Side-chain replacements in a nanobody against a LysR-family substrate-binding protein

The target is the substrate-binding protein of a LysR family transcriptional regulator from Psychrobacillus soli, possibly a single domain of it. The site spans a C-terminal helix, the neighboring strands and the loops around them. None of these binders has been made or assayed; all structures and outcomes are computed.

Target: MGGIVNKRHQIEDTSVNLQSLIASGQLEVGLMSMPITNIRLEKETILEEDILLAIPTNHWLASYEEVNLKDCKDEPFIFIKEGNHFRKNTYDLCVQFGFEPKIVFDSININTCQSLVTAGVGISFVPRMVVNEFTISDKPMYLPIKAENINPKREIVMAYKNNRYLSKAARSFINTMKELYY

Starting nanobody: QVQLVESGGGLVQAGGSLRLSCAVSGRNLSTAIVGWFRQAPGKEREFVATISWSKGKTLYADSVKGRFTISRDTAKNMVFLQMNSLKIEDTALYYCAVSKLVAGPDGDGYLIELYWGQGTQVTVSS

Here is the predicted structure of the unmutated complex.
């Protein structure tokens, strides 16, 4: 069966590495957040994904249904390490809301970040689709971010080198994803 | 890992009906899109219908709209294709398939996993 399955350890690397693997032909296609910096890649938008705030369950925000991110300017933040789009997207989101976050810890692993939130070390950003994959136990509380004039979402794209080599079945699934999520 | 088992194929006269079933085994289907594809002899595999697992949103190929209905039962992990008003040109091997998006550990990208069943034959006679 022709597939578009990527190796899991390759996703654990930076988005820059994924772009390089696609451009060299080692991967047929990948999904990643914007931006795409390699000019040899083509891209198609698959979905816009909410970015949520993860908080300890005993946090003062726990009584709210959503968060105004500027109210978090003095909070200790836990971030993903530099070198990927999520770090850039979420850091830039704080700047758009008028502050630079006070980063007290960073990690390459989002599960580590979530565990530190549960332990009360700080608050963190998390993509909605990652939340959908977690088991129920030991979860932080998750809050939507109030949009105001700023869109707290990220664009997820399918990135590929010239797609004439994608199987017709793979193309049908990708087109279906676009229709169902776009 | 996901496994898919199709059933319900068979021989039917033109104008008749069949219901295909797909048993989906696996975990974390929240991002899954489950679909039916078909392959007639000497032709490439083509899209028939899909359904998003969590939201139940459907999409159909133009050639089957109004005649085929895809549905799912999330409690029983089943997907169905109700095929009505069957035509000779619907004769094909029908495959159930699942596409999953699996988040990477750094939150930046998603792995696409694609799984296929072995297929169930549908033959429409005049």
């Amino acid at each position: 069966m022709g597939g578009i399955v990527n190796k899991r350890h390759q996703i654990e690397d930076t988005s820059v590495n994924l772009q390089s693997l696609i451009a060299s032909g080692q991967l047929e296609v990948g999904l990643m957040s914007m931006p795409i910096t390699n000019i040899r890649l083509e891209k198609e938008t698959i979905l816009e994904e909410d970015i949520l705030l993860a908080i300890p369950t005993n946090h003062w925000l726990a009584s709210y249904e959503e968060v105004n991110l500027k109210d978090c300017k003095d909070e200790p933040f836990i971030f993903i390490k530099e070198g990927n789009h999520f770090r850039k997207n979420t850091y830039d989101l704080c700047v758009q809301f008028g502050f630079e976050p006070k980063i007290v810890f960073d990690s390459i692993n989002i599960n580590t970040c979530q565990s530190l939130v549960t332990a009360g070390v700080g608050i963190s950003f998390v993509p909605r689709m990652v939340v959908n994959e977690f088991t129920i136990s030991d979860k932080p509380m998750y809050l939507p971010i109030k949009a105001e004039n700023i869109n707290p979402k990220r664009e997820i794209v399918m990135a590929y080198k010239n797609n004439r080599y994608l199987s017709k079945a793979a193309r049908s699934f990708i087109n279906t994803m676009k229709e169902l999520y776009y | 890992q996901v496994q898919l088992v199709e059933s319900g194929g068979g021989l039917v006269q033109a104008g008749g009906s069949l219901r295909l079933s797909c048993a989906v085994s696996g975990r974390n289907l929240s991002t899954a899109i489950v679909g039916w594809f078909r392959q007639a002899p000497g032709k490439e595999r083509e899209f028939v219908a899909t359904i998003s697992w969590s939201k139940g949103k459907t999409l159909y190929a133009d050639s089957v709209k109004g005649r085929f209905t895809i549905s799912r039962d999330t409690a029983k992990n089943m997907v169905f294709l109700q095929m009505n008003s069957l035509k000779i040109e619907d004769t094909a091997l029908y495959y159930c398939a699942v596409s999953k998006l699996v988040a990477g550990p750094d939150g930046d990208g998603y792995l696409i996993e694609l799984y296929w069943g072995q297929g169930t034959q549908v033959t429409v006679s005049s």

Numbering is sequential along each chain and follows no antibody scheme. Each mutant carries replacements in the binder and is compared with the incumbent, the best design so far. Initially, the binder's CDR3 runs along target Leu31 to Ser33, while framework and CDR2 residues cover the helix around target Phe173.

The mutant p.Asp108Ile + p.Ile112Gln, both in CDR3, is far inferior by the score. Binder Asp108 originally hydrogen-bonds to target Ser15, Ser33 and the backbone of His85 and Phe86, while Ile112 rests against target Ile4, Leu31 and Met177. The mutant has no reliable pose, plausibly because it puts a hydrocarbon in a polar pocket and an amide on a greasy patch.

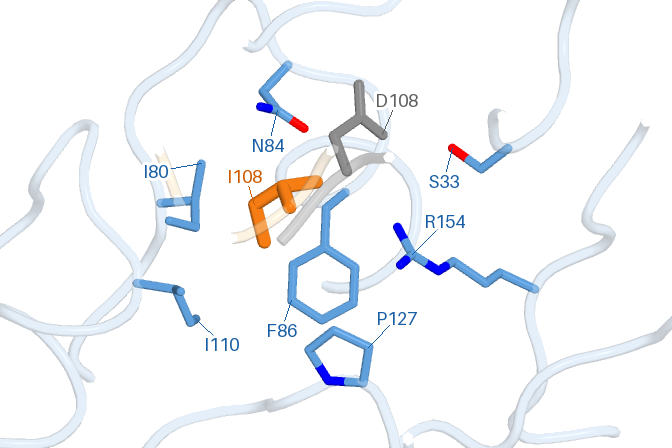
The p.Asp108Ile replacement near target Ser33, Asn84 and Phe86, with the old side chain gray, the new one orange and target residues blue. Here and below, any dashes link polar atoms that lie close in one sampled model; a bond that most other predictions lack is treated as absent in the text.

Adding a CDR1 change instead, p.Asn28Tyr + p.Asp108Ile also scores as far inferior, and its placement is again uncertain. Binder Asn28 only grazes target Glu133 beforehand, so suspicion falls on the shared Ile108, although it is never tested alone.

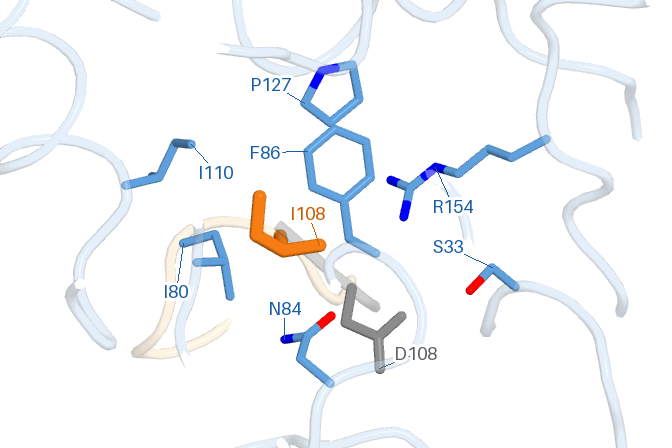
The p.Asp108Ile replacement with target Ser33, Ile80, Phe86 and Arg154.

For p.Ala97Val + p.Leu101Tyr in CDR3, the score is essentially unchanged. Neither residue at 97 holds a steady contact. Binder Tyr101 keeps leucine's contacts with target Met129 and Met177, trades Leu31 for Tyr181 and hydrogen-bonds to the Met129 backbone. A polar aromatic appears to fit, but the starting design stays.

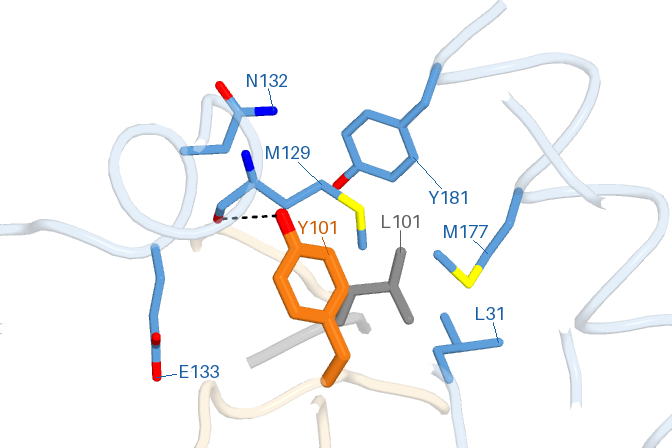
The p.Leu101Tyr replacement among target Leu31, Met129, Met177 and Tyr181.

The CDR3 mutant p.Leu101Phe + p.Tyr110Phe + p.Ile112Pro is inferior by the score. Lacking a hydroxyl, binder Phe110 loses the hydrogen bonds to target Glu49 and Arg154. Phe101 exchanges target Met129 for Tyr181, and Pro112 gives up nearly all of isoleucine's packing. Any of these could contribute.

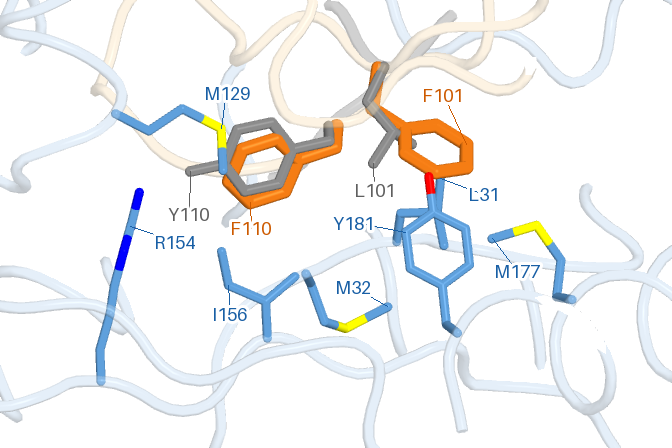
The p.Tyr110Phe and p.Leu101Phe replacements near target Leu31, Met129, Arg154 and Met177.

By the score, p.Gly104Leu + p.Asp108Met in CDR3 is superior, and it becomes the incumbent. Where glycine scarcely reaches the target, binder Leu104 lies against target Asp13, Ser15 and Leu18, and nearby binder Asp106 gains hydrogen bonds to Ser15. Met108 loses aspartate's side-chain bonds but fills the same pocket and stays paired with the target Ser33 backbone. The pocket thus accepts a nonpolar residue, suggesting that isoleucine's difficulty is its branched shape.

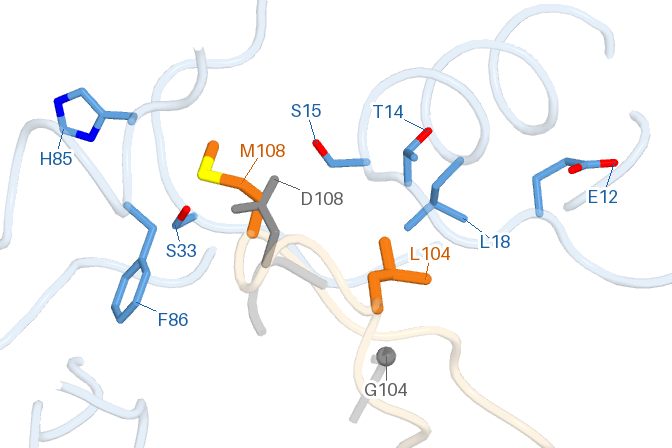
The p.Asp108Met and p.Gly104Leu replacements near target Ser15, Leu18, Ser33 and Phe86.

The adjacent CDR3 replacements p.Leu101Ile + p.Val102Pro prove far inferior. Binder Ile101 retains target Met129 and Met177 but loses Leu31, while position 102 only brushes target Glu133 either way. Binder Ala103 and Leu104 each shed a contact, so branching or proline's rigidity may distort the loop.

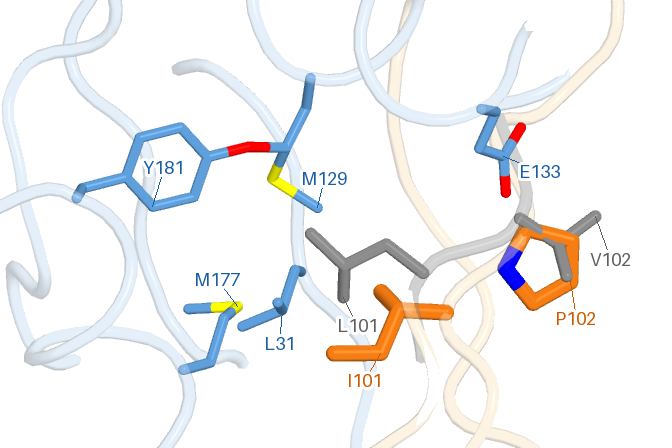
The p.Leu101Ile and p.Val102Pro replacements near target Leu31, Met129 and Glu133.

With p.Ser30His + p.Thr50Trp, in CDR1 and CDR2, the score marks the mutant as inferior. Binder His30 keeps serine's bond to the target Asn132 backbone and adds packing, and Trp50 adds a hydrogen bond to target Thr176, which threonine already touches. However, binder Phe37 and Leu114 lose target Phe173, perhaps because the bulky indole shifts the helix contact.

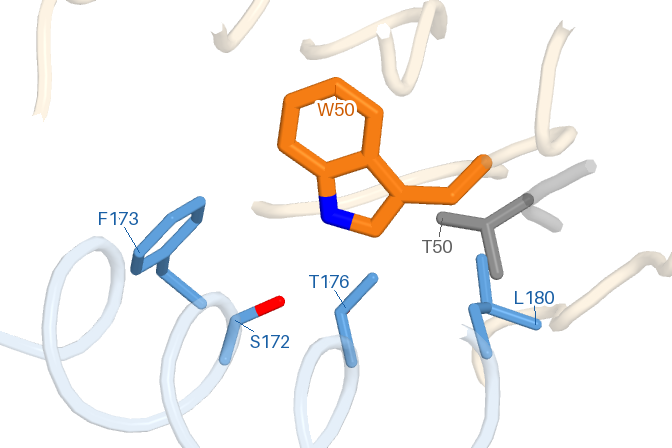
The p.Thr50Trp replacement beside target Ser172, Phe173, Thr176 and Leu180.

The mutant p.Thr31Lys + p.Gly107Asp, in CDR1 and CDR3, is far inferior by the score. Binder Lys31 trades packing on target Asn132 for a salt bridge to Glu133 and a bond to the Met129 backbone, while binder Asn28 and Ser30 lose their hydrogen bonds. Asp107 touches target Ile110 but lacks glycine's backbone bond to Arg154. This turn may have no room for a side chain.

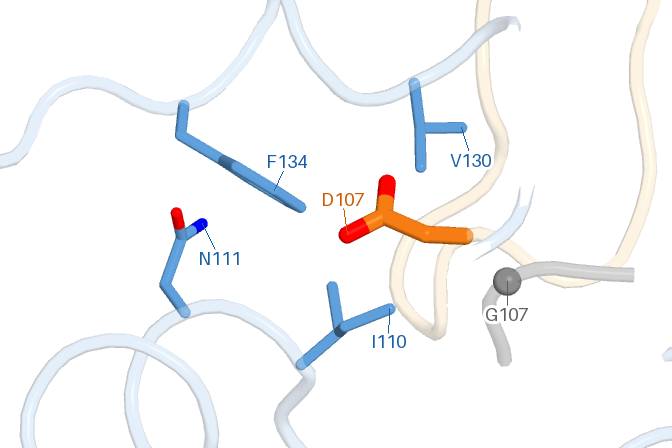
The p.Gly107Asp replacement near target Ile110, Asn111 and Val130, with the old binder laid onto the new pose.

Within CDR3, p.Pro105Lys + p.Gly109His yields a far inferior score. Binder Pro105 contacts target Asp13 and pairs with the Ile110 backbone, whereas lysine makes only glancing contacts. His109 reaches target Ser15 and Met32 where glycine makes little contact, but several CDR1 contacts disappear. Proline and glycine probably help shape the loop.

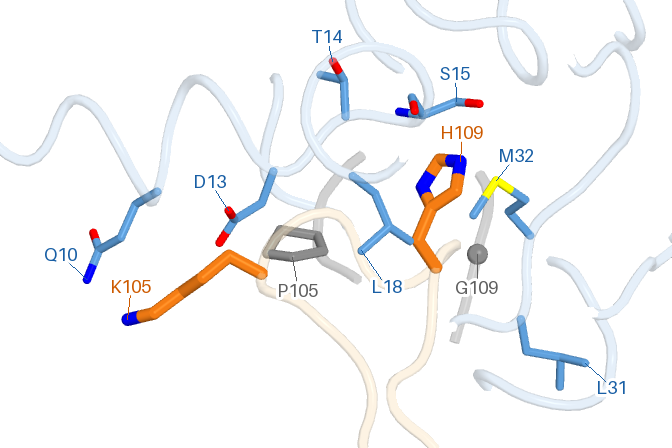
The p.Pro105Lys and p.Gly109His replacements near target Asp13, Ser15 and Met32.

The combination p.Ile33Arg + p.Ser99Leu + p.Met108Asp is superior by the score and takes over as incumbent. In CDR1, binder Arg33 extends isoleucine's contact with target Met177 to Phe173 and Leu180, and hydrogen-bonds to the Leu180 backbone, as suits a long chain with a polar tip. In CDR3, Leu99 adds target Ile174 to serine's Phe173 contact. The restored Asp108 regains its bonds to the target His85 and Phe86 backbone and forms a salt bridge with Arg154. The individual contributions are unresolved.

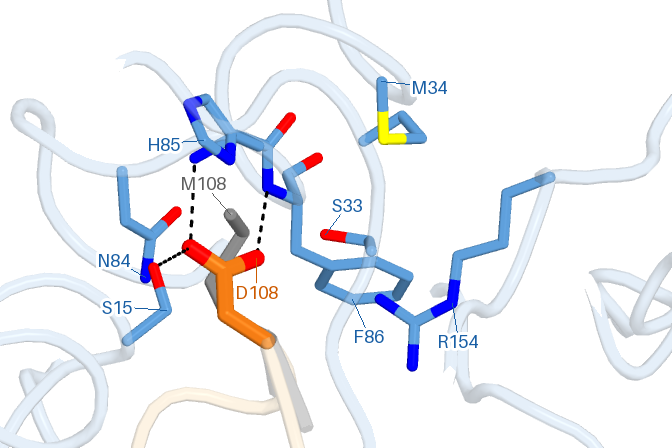
The p.Met108Asp replacement among target Ser33, His85, Phe86 and Arg154.

Two aromatic replacements, p.Lys57Phe + p.Leu101Trp, score as superior and are both carried forward. In CDR2, binder Phe57 meets target Leu180 as lysine does, but with an uncharged surface. Trp101 keeps target Met129, exchanges Leu31 for Met177 and hydrogen-bonds to the Met129 backbone. Tyrosine forms a similar bond without a gain, so that bond alone is an unlikely explanation.

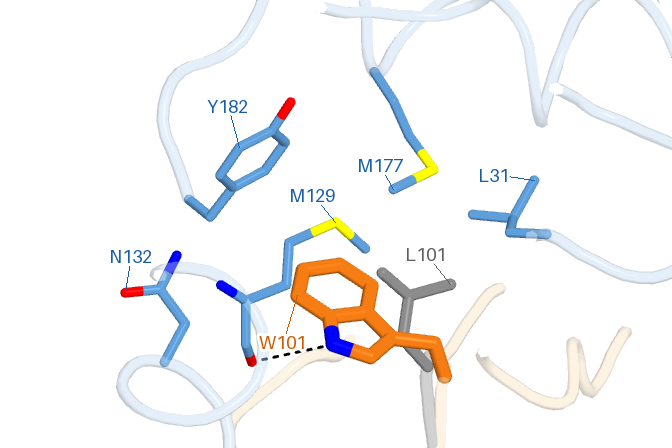
The p.Leu101Trp replacement near target Leu31, Met129 and Met177.

The score places p.Leu59Tyr + p.Leu114Ile, in CDR2 and CDR3, as inferior. Binder Tyr59 keeps target Thr176 and Glu179 but loses Leu180, and binder Arg33 loses its bond to the same residue. Ile114 adds target Ile174 to leucine's Ala170 and Phe173 contacts. The looser hold on Leu180 is the likelier cost.

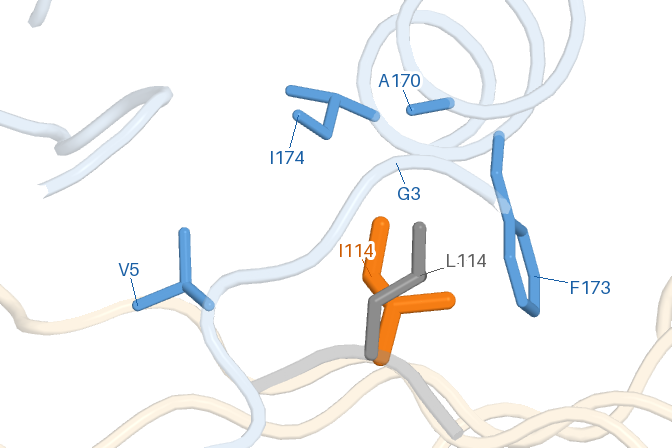
The p.Leu114Ile replacement beside target Ala170, Phe173 and Ile174.

In CDR3, p.Ala103Leu + p.Gly109Asp + p.Ile112Val is about level with the incumbent, which remains. Binder Leu103 swaps a backbone bond to target Glu133 for packing against Ile110, Pro127 and Val130. Asp109 adds bonds to target Ser15 and Ser33, so glycine is not essential here, and Val112 keeps target Val29 and Leu31. Binder Asp108 and Tyr110 both lose their links to target Arg154, which may offset the gains.

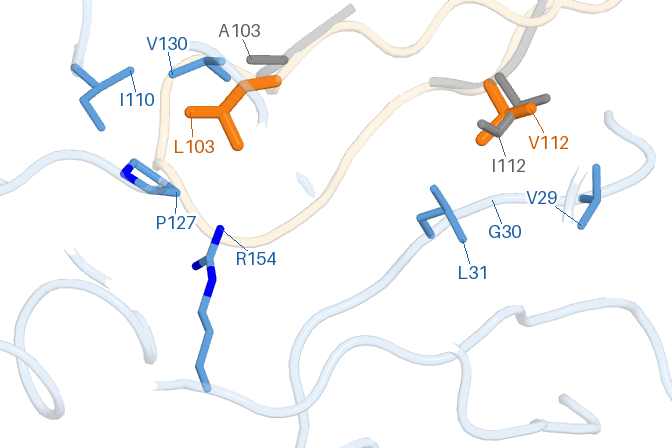
The p.Ile112Val and p.Ala103Leu replacements near target Val29, Leu31, Pro127 and Val130.

The CDR3 mutant p.Trp101His + p.Ala103Gly + p.Asp106Glu is neither superior nor inferior to any clear degree, and is not adopted. Binder His101 reproduces tryptophan's contacts, and Gly103 keeps the backbone bond to target Glu133. Glu106 loses aspartate's hydrogen bonds to target Ser15 and Asn84, and the Asp108 salt bridge disappears. These bonds seem dispensable, or are offset by new contacts from the binder's CDR1 and Leu99.

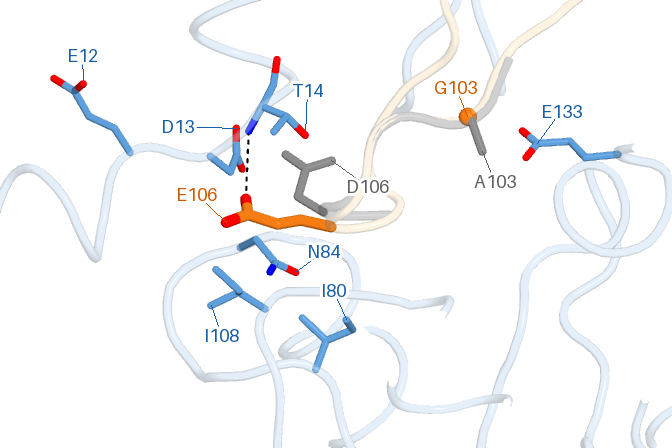
The p.Asp106Glu and p.Ala103Gly replacements near target Thr14, Asn84 and Glu133.

The mutant p.Lys55Asn + p.Ile112Phe is far inferior by the score. In CDR2, binder Asn55 loses lysine's contact with target Tyr182. Phe112 keeps target Leu31 and Ile174 and trades Val29 for Met177, while binder Arg33 loses its Leu180 bond and Phe47 loses target Thr176. The ring may crowd the helix, though the contacts do not fully explain so large a drop.

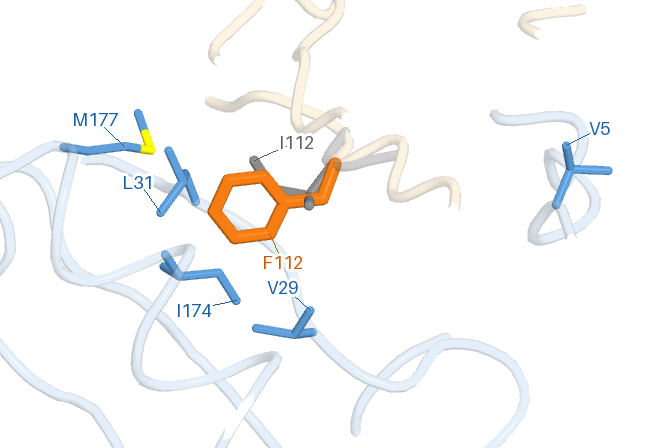
The p.Ile112Phe replacement among target Val29, Leu31, Ile174 and Met177.

The best design is p.Ile33Arg + p.Lys57Phe + p.Ser99Leu + p.Leu101Trp + p.Gly104Leu, with Asp108 restored. It is far superior to the start by the score, and its interface is predicted with confidence.

Final nanobody: QVQLVESGGGLVQAGGSLRLSCAVSGRNLSTARVGWFRQAPGKEREFVATISWSKGFTLYADSVKGRFTISRDTAKNMVFLQMNSLKIEDTALYYCAVLKWVALPDGDGYLIELYWGQGTQVTVSS

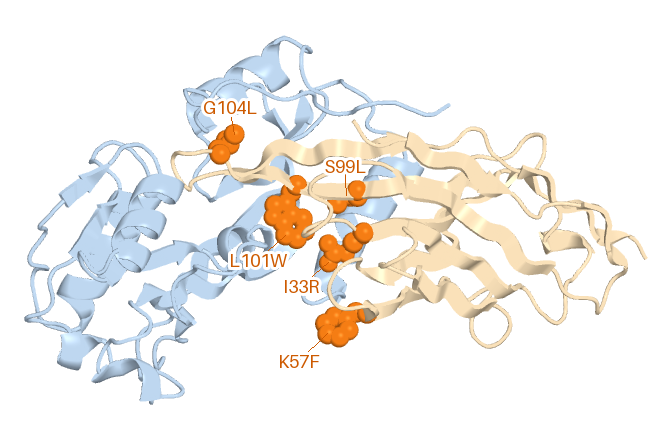
The final complex, with the target pale blue, the binder pale orange and side chains that differ from the start as orange spheres.

For this target, the predictions favor a CDR3 that pairs with the backbone of target Leu31 and Ser33. Binder position 108 suits aspartate, or flexible methionine, beside target His85 and Phe86, and Tyr110 supplies a hydroxyl for target Glu49 and Arg154. Position 101 suits a hydrogen-bonding aromatic against target Met129 and Met177, and 104 a leucine against target Leu18. Along the helix from target Phe173 to Leu180, the favored binder residues are Arg33, Phe57, leucines at 59, 99 and 114, and isoleucine or valine at 112.

The predictions also favor keeping binder Pro105 and Gly107, and avoiding isoleucine at 108, proline at 102, tryptophan at 50, and glutamine, proline or phenylalanine at 112. Because every mutant combines replacements, each single-position preference remains an inference.